# Substitutions in a minibinder against a lipoyl-binding domain-containing protein

A surface built largely from β-strands presents a binder with a mixed chemical problem. Nonpolar side chains need covering, while the charges and backbone groups among them need hydrogen-bonding partners or continued access to water. Here that surface belongs to a lipoyl-binding domain-containing protein from unclassified candidate division Zixibacteria, and the sequence shown may be one domain of it. All structures and binding outcomes below are computed predictions, not measurements.

Target: MDLVFDGKTYSVELEPQAVSGEIKAKVNEESFSQSVIRISDNTILFLSSDKIQKTYVASDNGKVIAHIDGKVVAFDKVIEGQKSFSREALEYGSKDQVSTPMPGKVVKILVKEGDHVTLKQPLVIVESMKMENELKSPSNGVIKSIHFAAGDLVGTGQPIIRIEPEE

Starting binder, 74 residues: QIKEFDFENDPDIYRAIVGLIFLEYLYKKYGIPIPFLYLRGSHMTEKEALKILAKAFPDNLDMFTDEQLELIRQ

Computed backbone of the complex, before any changes:
Amino acid sequence: MDLVFDGKTYSVELEPQAVSGEIKAKVNEESFSQSVIRISDNTILFLSSDKIQKTYVASDNGKVIAHIDGKVVAFDKVIEGQKSFSREALEYGSKDQVSTPMPGKVVKILVKEGDHVTLKQPLVIVESMKMENELKSPSNGVIKSIHFAAGDLVGTGQPIIRIEPEE
Amino acid sequence: QIKEFDFENDPDIYRAIVGLIFLEYLYKKYGIPIPFLYLRGSHMTEKEALKILAKAFPDNLDMFTDEQLELIRQ
């Protein structure tokens, strides 16, 4: 399973285990062992050196959520790897453009320059990690420019479509 | 007592364990604590995640901190 942290991809593979207690894994090429005990269908004990952390696992619409030691983490099923991001990448989102959160290929442009669009209206379909994702308008407005076409590769944060927000 | 893992028939537990093992690896190797940032990358708010957990575990609300309980009630 591929997971992403700080723009880097890690391959995490678990060895098959028939018995609860110790899970052996590889993170890239490094061997890693973790003491994990399953106590119910959706509850586990995650054991570090001096700490036992009761962990509750839930899912909703293909997202997996865990509560561990007062922290909540989510794992998105749409992407096989775990997402990581910087605060700058998230806070640089703009109401006047659409970009992809990860590298991908443009499948289809759903609008033309001059079209009026509404908040959350689908504008472009991008394929990333074997999944098609609809990128939606961040505002009500008019399509100002379209910078990519179907078949083009697009990187993280590149403006695909620019929007003139409605006044 | 102890329940065995069957990852082929339990994909949610598998994904949770893979993710948590990865976070523990980052902590042990780089000193990086479990970042709240994964929730923001999933496009799910902490409040939404906490409400899902509360619905899934109605008899275990003691897992939540007081701040988390306040978010659940909103």

In the starting model, binder helix 1 lies across a broad nonpolar patch, and helix 2 rests near target I65 and V72. The binder's N-terminal loop runs alongside target R38. Each variant carries two binder substitutions and is compared with the best design so far, initially the starting binder.

## Variant 1: G41R and L53Y

With G41R and L53Y, predicted binding is much weaker. In helix 2, binder L53 packs against target I65, H67 and V72. Tyrosine reaches target Y56 but loses V72, and the hydrogen bonds from binder M63 and Q68 to target H67 disappear. The larger ring may fit poorly here, though R41, now touching target V78, could also be responsible by restricting a flexible loop.

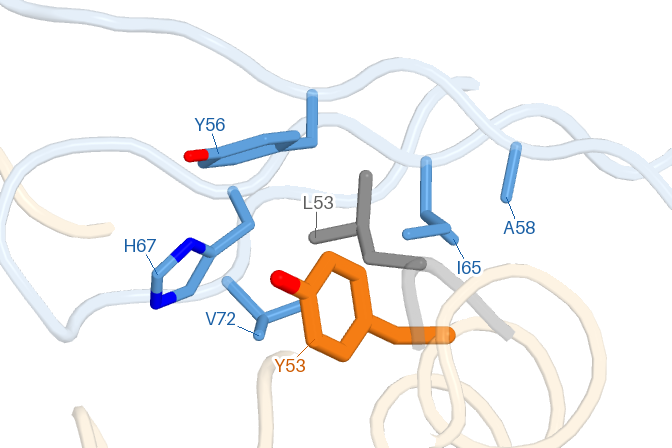
L53Y near target Y56, I65, H67 and V72, with the old side chain in gray, the new one in orange and target residues in blue. Throughout, dashed lines are the polar contacts of just the one model drawn; the text counts only contacts that most of the models share.

## Variant 2: F22L and I52P

F22L and I52P give a better predicted binder. In helix 1, the smaller leucine keeps target L3, Y10 and V12 while releasing target F5 and V27, and nearby binder L26 gains target Y10. Leucine may let the helix settle more comfortably. In helix 2, proline touches target D60 and I65, just as isoleucine does. Neither substitution can be credited alone, and both are carried forward.

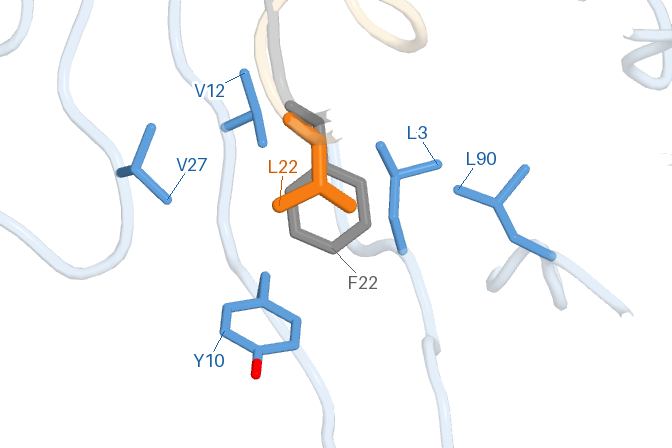
F22L near target L3, Y10, V12 and V27, with the old binder laid onto the new pose.

## Variant 3: P33E and A49M

Predicted binding weakens with P33E and A49M. Binder A49 only grazes the target from helix 2, whereas methionine packs against target I65, V72, V73 and A74. However, binder F36 loses its backbone hydrogen bond to target V72, so the added bulk may displace that loop. Loop position 33 makes little contact either way, although removing its proline could loosen the same segment.

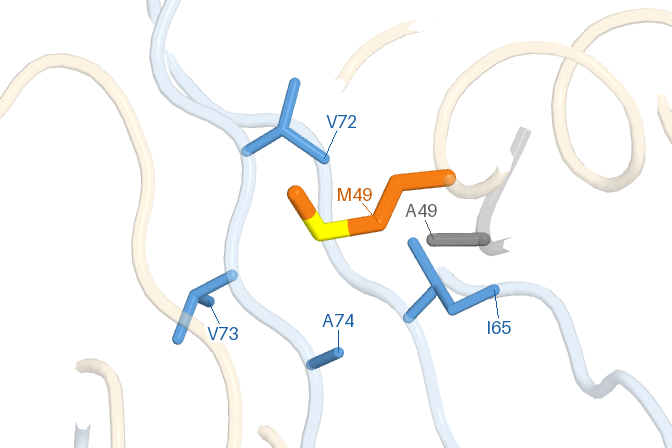
A49M beside target I65, V72, V73 and A74.

## Variant 4: D10L and R15W

The variant with D10L and R15W is a poorer predicted binder. Leucine cannot keep the salt bridge from binder loop residue D10 to target R38. In helix 1, tryptophan still packs on target M1 and V64 but gives up arginine's salt bridge to target E88 and hydrogen bond to the target D76 backbone. The pose shifts, and binder K3 also leaves target R38. Nonpolar bulk appears not to repay these polar losses.

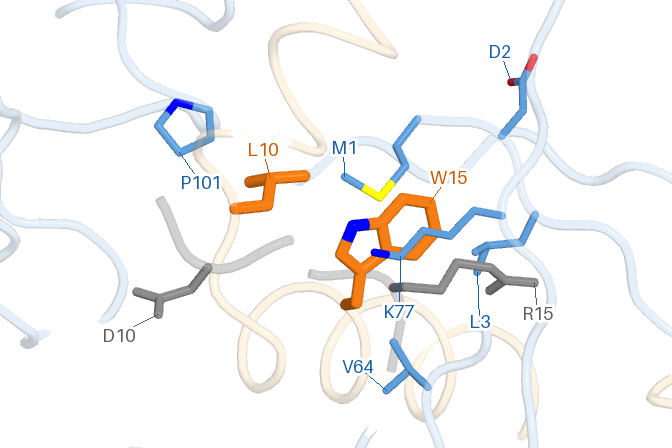
R15W and D10L with target M1, L3, V64 and K77, the old binder laid onto the new pose.

## Variant 5: Y25R and S42G

Y25R and S42G weaken predicted binding sharply. Binder Y25, in helix 1, normally covers target Y10, V27 and F32 and hydrogen-bonds to target E30, while loop residue S42 makes only glancing contact. The model cannot place this variant reliably, so its new contacts are unknown. Losing an aromatic ring over a nonpolar patch is one plausible cause.

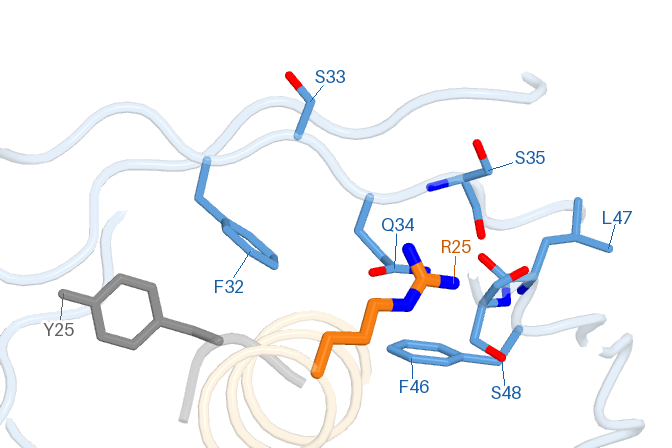
Y25R near target F32, Q34 and F46, with the variant laid onto the earlier design's pose.

## Variant 6: Y38F and A49F

Y38F together with A49F makes a much poorer predicted binder. Binder loop residue Y38 packs on target F5 and V73, and its backbone pairs with target V72 and A74. Phenylalanine touches target V73 and F75, but the pairing is lost, as is that of binder F36. Since a side-chain hydroxyl does not make those bonds, crowding by F49, now against target I65, V72 and A74, is a reasonable suspect.

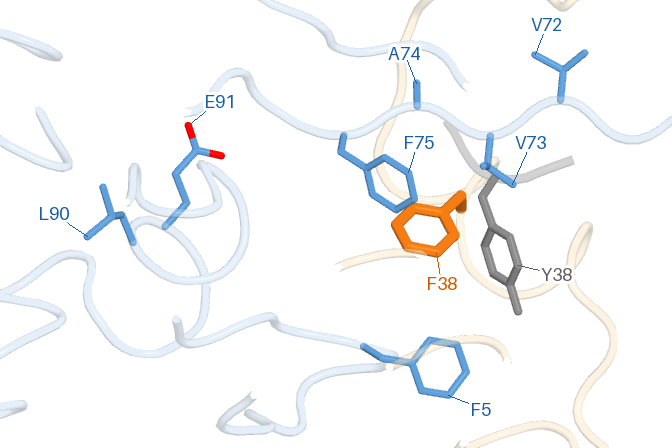
Y38F with target F5, V72, V73, A74 and F75.

## Variant 7: P35K and N60V

After P35K and N60V, predicted binding is far weaker. Binder loop residue P35 packs on target Y92. Lysine, which has the backbone NH that proline lacks, instead pairs its backbone with target V72, as does binder L37. The pose shifts, suggesting that the loop lines up differently along the strand. Loop position 60 touches target Y56 as either asparagine or valine.

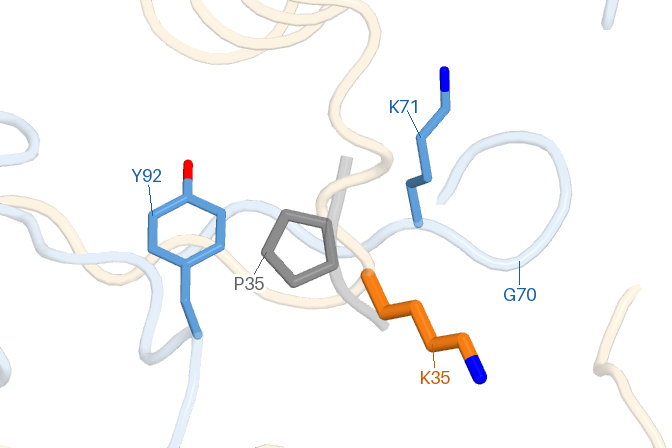
P35K near target G70, K71 and Y92.

## Variant 8: K3E and F57Y

K3E and F57Y lead to weaker predicted binding. Reversing the charge in the N-terminal loop removes the salt bridge to target D41, and binder residues 3 and 4 lose their backbone hydrogen bonds to target R38. Repulsion from the aspartate may contribute. In the loop after helix 2, Y57 adds hydrogen bonds to the backbone of target N42 and V57, but the pair is still unfavorable.

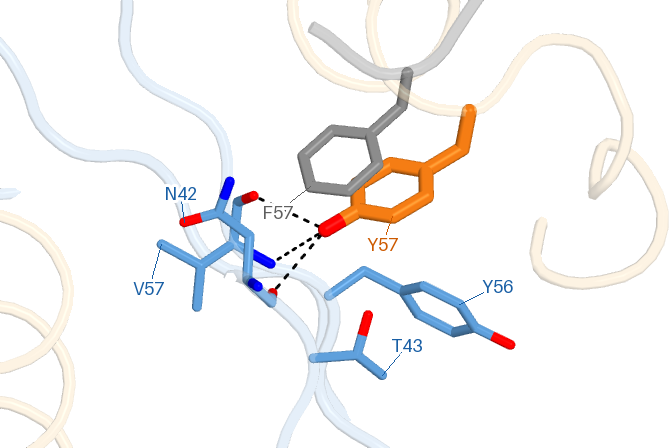
F57Y among target N42, T43, Y56 and V57.

## Variant 9: Y38L and E46H

Predicted binding drops steeply with Y38L and E46H. Binder L38 packs only on target A74, losing tyrosine's contacts with target F5 and V73 and its backbone pairing. In helix 2, histidine cannot replace the salt bridge from binder E46 to target R162 and finds no stable partner. Either loss could matter.

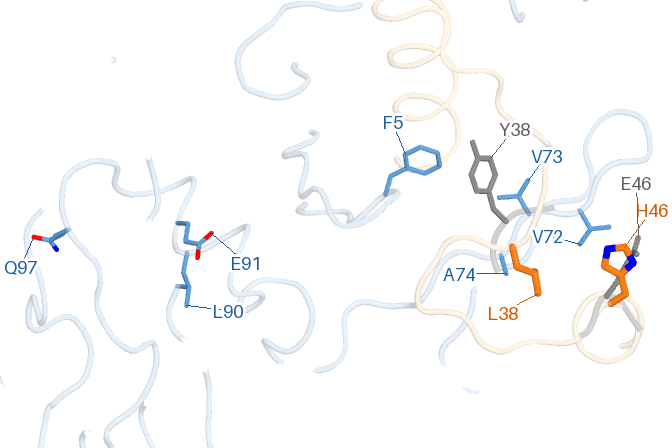
Y38L and E46H, shown with target F5, V72, V73 and A74.

## Variant 10: L20I and P35A

L20I and P35A yield a poorer predicted binder. In helix 1, isoleucine keeps target F46 but exchanges target I68 for I44, while loop position 35 moves from target Y92 to K71. The pose shifts, and binder F36 and L37 lose their hold on target V72. Branching closer to the helix backbone or losing proline's rigidity could each disturb the fit.

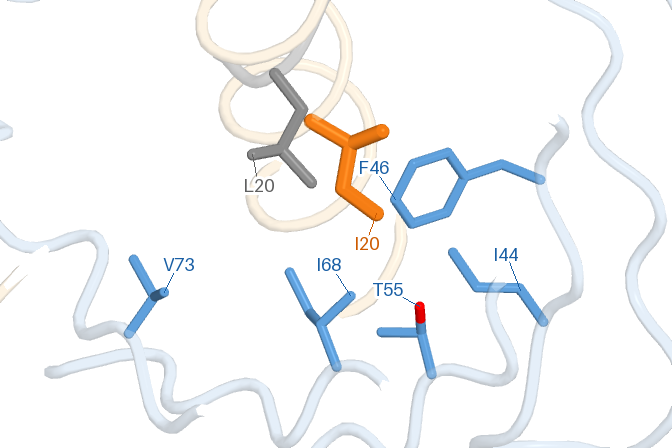
L20I with target I44, F46 and I68.

## Variant 11: V18N and P52I

With V18N and P52I, predicted binding is stronger. Asparagine in helix 1 touches target M1, V12 and L14, as valine does, and the restored isoleucine in helix 2 keeps target D60 and I65. These unchanged partners do not explain the gain. Elsewhere, binder E24 gains a hydrogen bond to target S48, and binder R15 and Y38 bond to the backbone of target G62 and D6, respectively, although some other hydrogen bonds are lost. Both substitutions are carried forward.

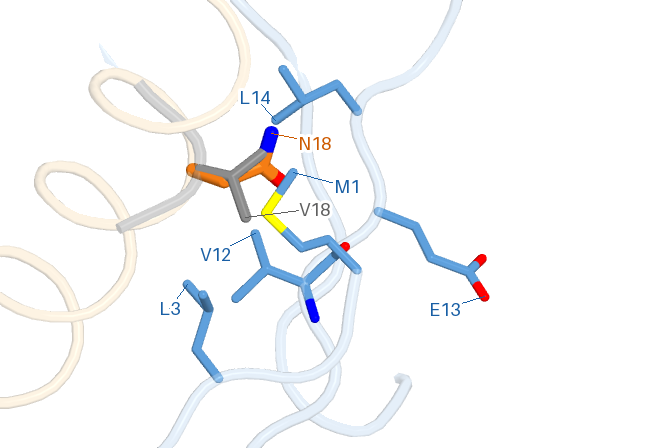
V18N beside target M1, V12 and L14.

## Variant 12: L22F and R40N

The pairing of L22F with R40N weakens predicted binding. Phenylalanine adds target F5 and V12 to leucine's contacts with target L3 and Y10, but binder L23 and P35 both lose target F5. The ring may compete with its neighbors for that surface. Loop position 40 trades packing on target L90 for a backbone hydrogen bond to target A74, so the cause remains ambiguous.

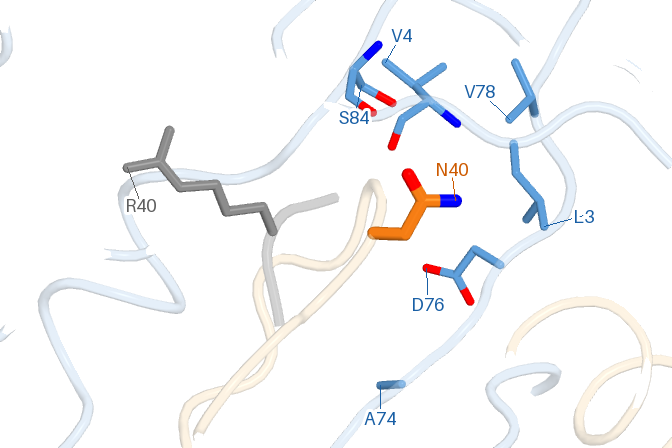
R40N near target V4, A74 and D76, with the old binder laid onto the new pose.

## Variant 13: L22F and L23Y

A much poorer predicted binder results from L22F and L23Y. Binder F22 again reaches target F5 and V12. Binder L23 sits against target F5, V73 and F75, whereas tyrosine retains only V73. Further along, binder E24 and K28 lose target F32, and E24 loses its bond to target S48. Adjacent aromatic rings may be too bulky for helix 1 to seat well.

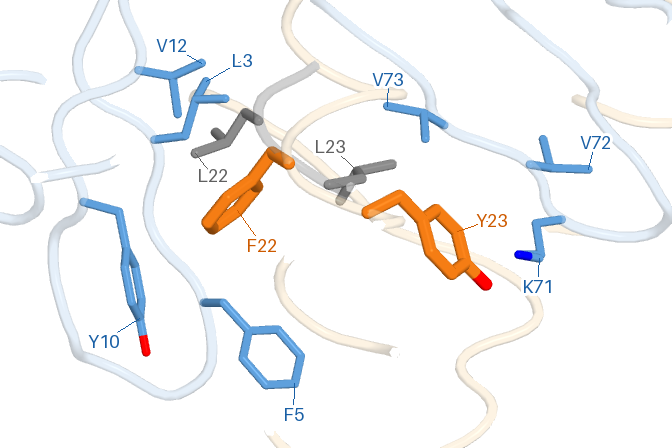
L22F and L23Y with target L3, F5, Y10, V12 and V73.

## Variant 14: L37M and R40N

For L37M and R40N, predicted binding is weaker. Binder L37 packs on target V72 and Q97, but the more flexible methionine only brushes the surface. In the same loop, N40 gives up arginine's packing on target L90 without finding a firm replacement. Binder Y38 and S42 also lose hydrogen bonds to target D6 and K63, respectively, consistent with a looser loop.

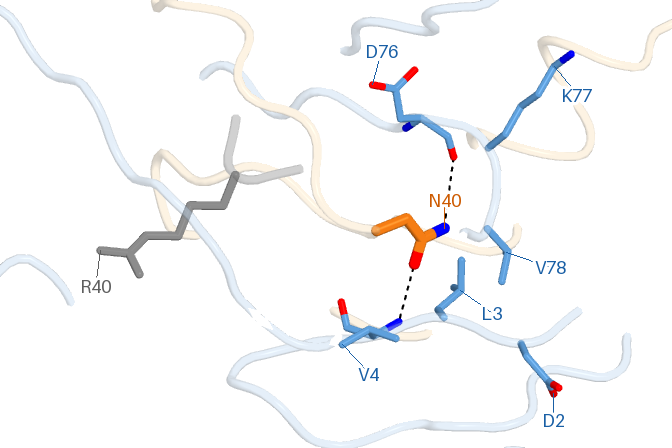
R40N near target V4, D76 and K77, with the old binder laid onto the new pose.

## Variant 15: A16E and L53F

A16E and L53F make predicted binding far weaker, and no dependable pose emerges. Binder A16 faces target V57 and F75 from helix 1, where glutamate would probably bury a charge in a tight nonpolar space. Phenylalanine at 53 may also fit less well than leucine against target I65, H67 and V72, echoing the tyrosine variant.

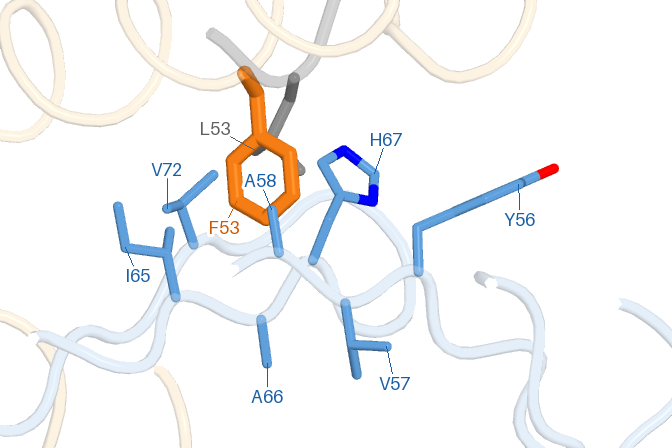
L53F with target Y56, I65, H67 and V72.

## Variant 16: D12Y and I32L

The combination of D12Y and I32L is a far poorer predicted binder. Early in helix 1, tyrosine keeps aspartate's packing on target S59 and V64 but loses the hydrogen bond to S59. Loop position 32 goes from grazing target F5 to packing on target P101, and binder I34, P35 and F36 all lose contacts. Both a missing polar anchor and a displaced loop may contribute.

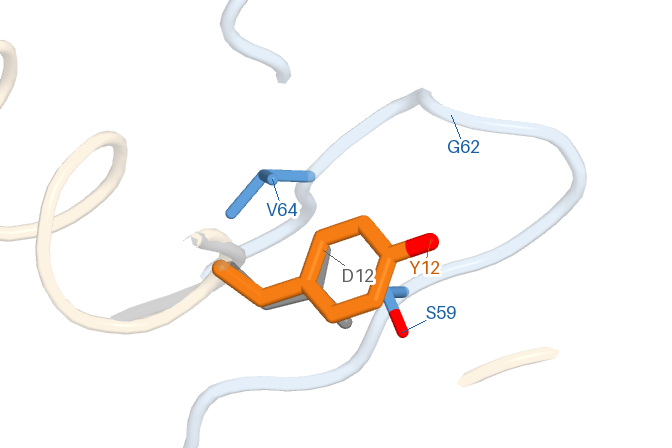
D12Y beside target S59, G62 and V64.

## Variant 17: F7H and G41Q

Predicted binding is much weaker with F7H and G41Q. Binder F7 packs on target L14, and the more polar histidine loses that contact. The surrounding loop rearranges, with binder I2 leaving target I37 and binder K3 leaving target R38, suggesting that phenylalanine helps hold it down. Loop position 41 has only fleeting contacts either way, though glycine's flexibility may matter.

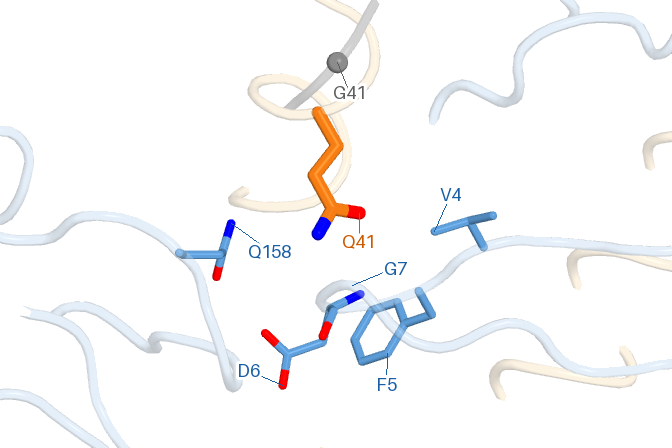
G41Q near target V4, F5, D6 and G7, with the old binder laid onto the new pose.

## Variant 18: D10R and I34T

D10R and I34T greatly weaken predicted binding. Binder D10 forms a salt bridge with target R38, which an arginine would be expected to repel. The binder adopts a different pose, in which its R10 pairs with target E30 and loop position 34 moves from target K71 to M1. The new salt bridge thus belongs to a less favorable arrangement.

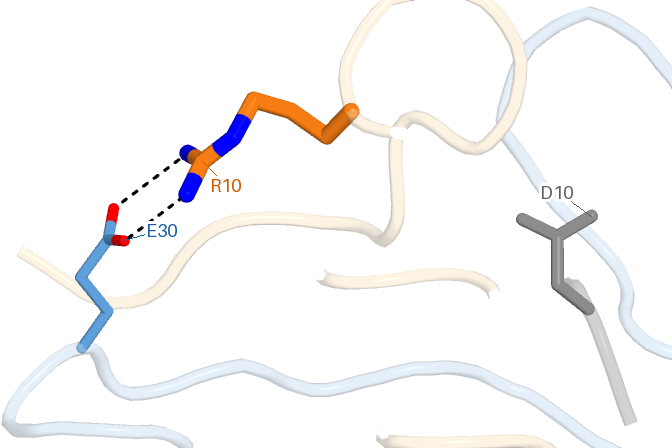
D10R with target E30, the old binder laid onto the new pose.

## The best design and what the target favors

Variant 11 is the best design overall, with a confidently modelled interface and stronger predicted binding than the start. Position 52 has returned to isoleucine, so the net substitutions are V18N and F22L.

Final binder: QIKEFDFENDPDIYRAINGLILLEYLYKKYGIPIPFLYLRGSHMTEKEALKILAKAFPDNLDMFTDEQLELIRQ

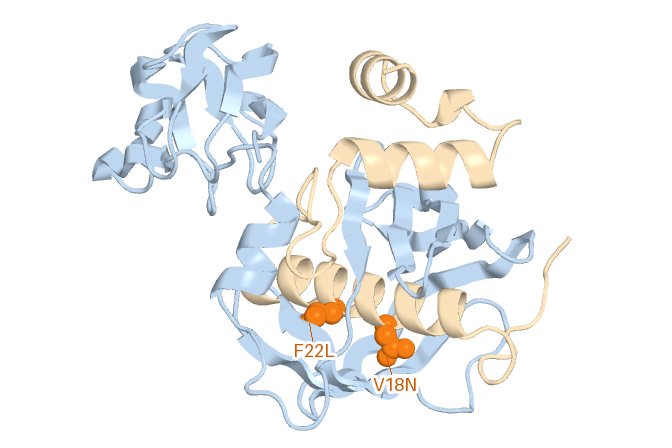
The whole final complex, with the target in pale blue, the binder in pale orange and side chains that differ from the start as orange spheres.

Because substitutions come in pairs, preferences at single positions remain inferences. Along helix 1, the predictions favor close fit over bulk: small A16 against target V57 and F75, leucines at 20, 22 and 23 on the nonpolar patch, and aromatic Y25 over target V27 and F32. Asparagine is accommodated at 18.

Around this core, they favor matched polar partners: binder K3 with target D41, binder D10 with target R38, binder D12 with target S59, and binder E46 with target R162. Binder R15 combines packing with a hydrogen bond to the target backbone, while binder F7 supplies a nonpolar ring for target L14.

In the central loop, the favored arrangement pairs the backbone of binder F36 and Y38 with target V72 and A74, with prolines at 33 and 35, leucine at 37, arginine at 40 and glycine at 41. Helix 2 fares best with alanine at 49 and leucine at 53.

The predictions argue against reversing the paired charges, putting a charge at 16, or enlarging residues 22, 23, 49 and 53. An added contact tends not to help when the backbone pairing at target R38 or V72 is lost with it.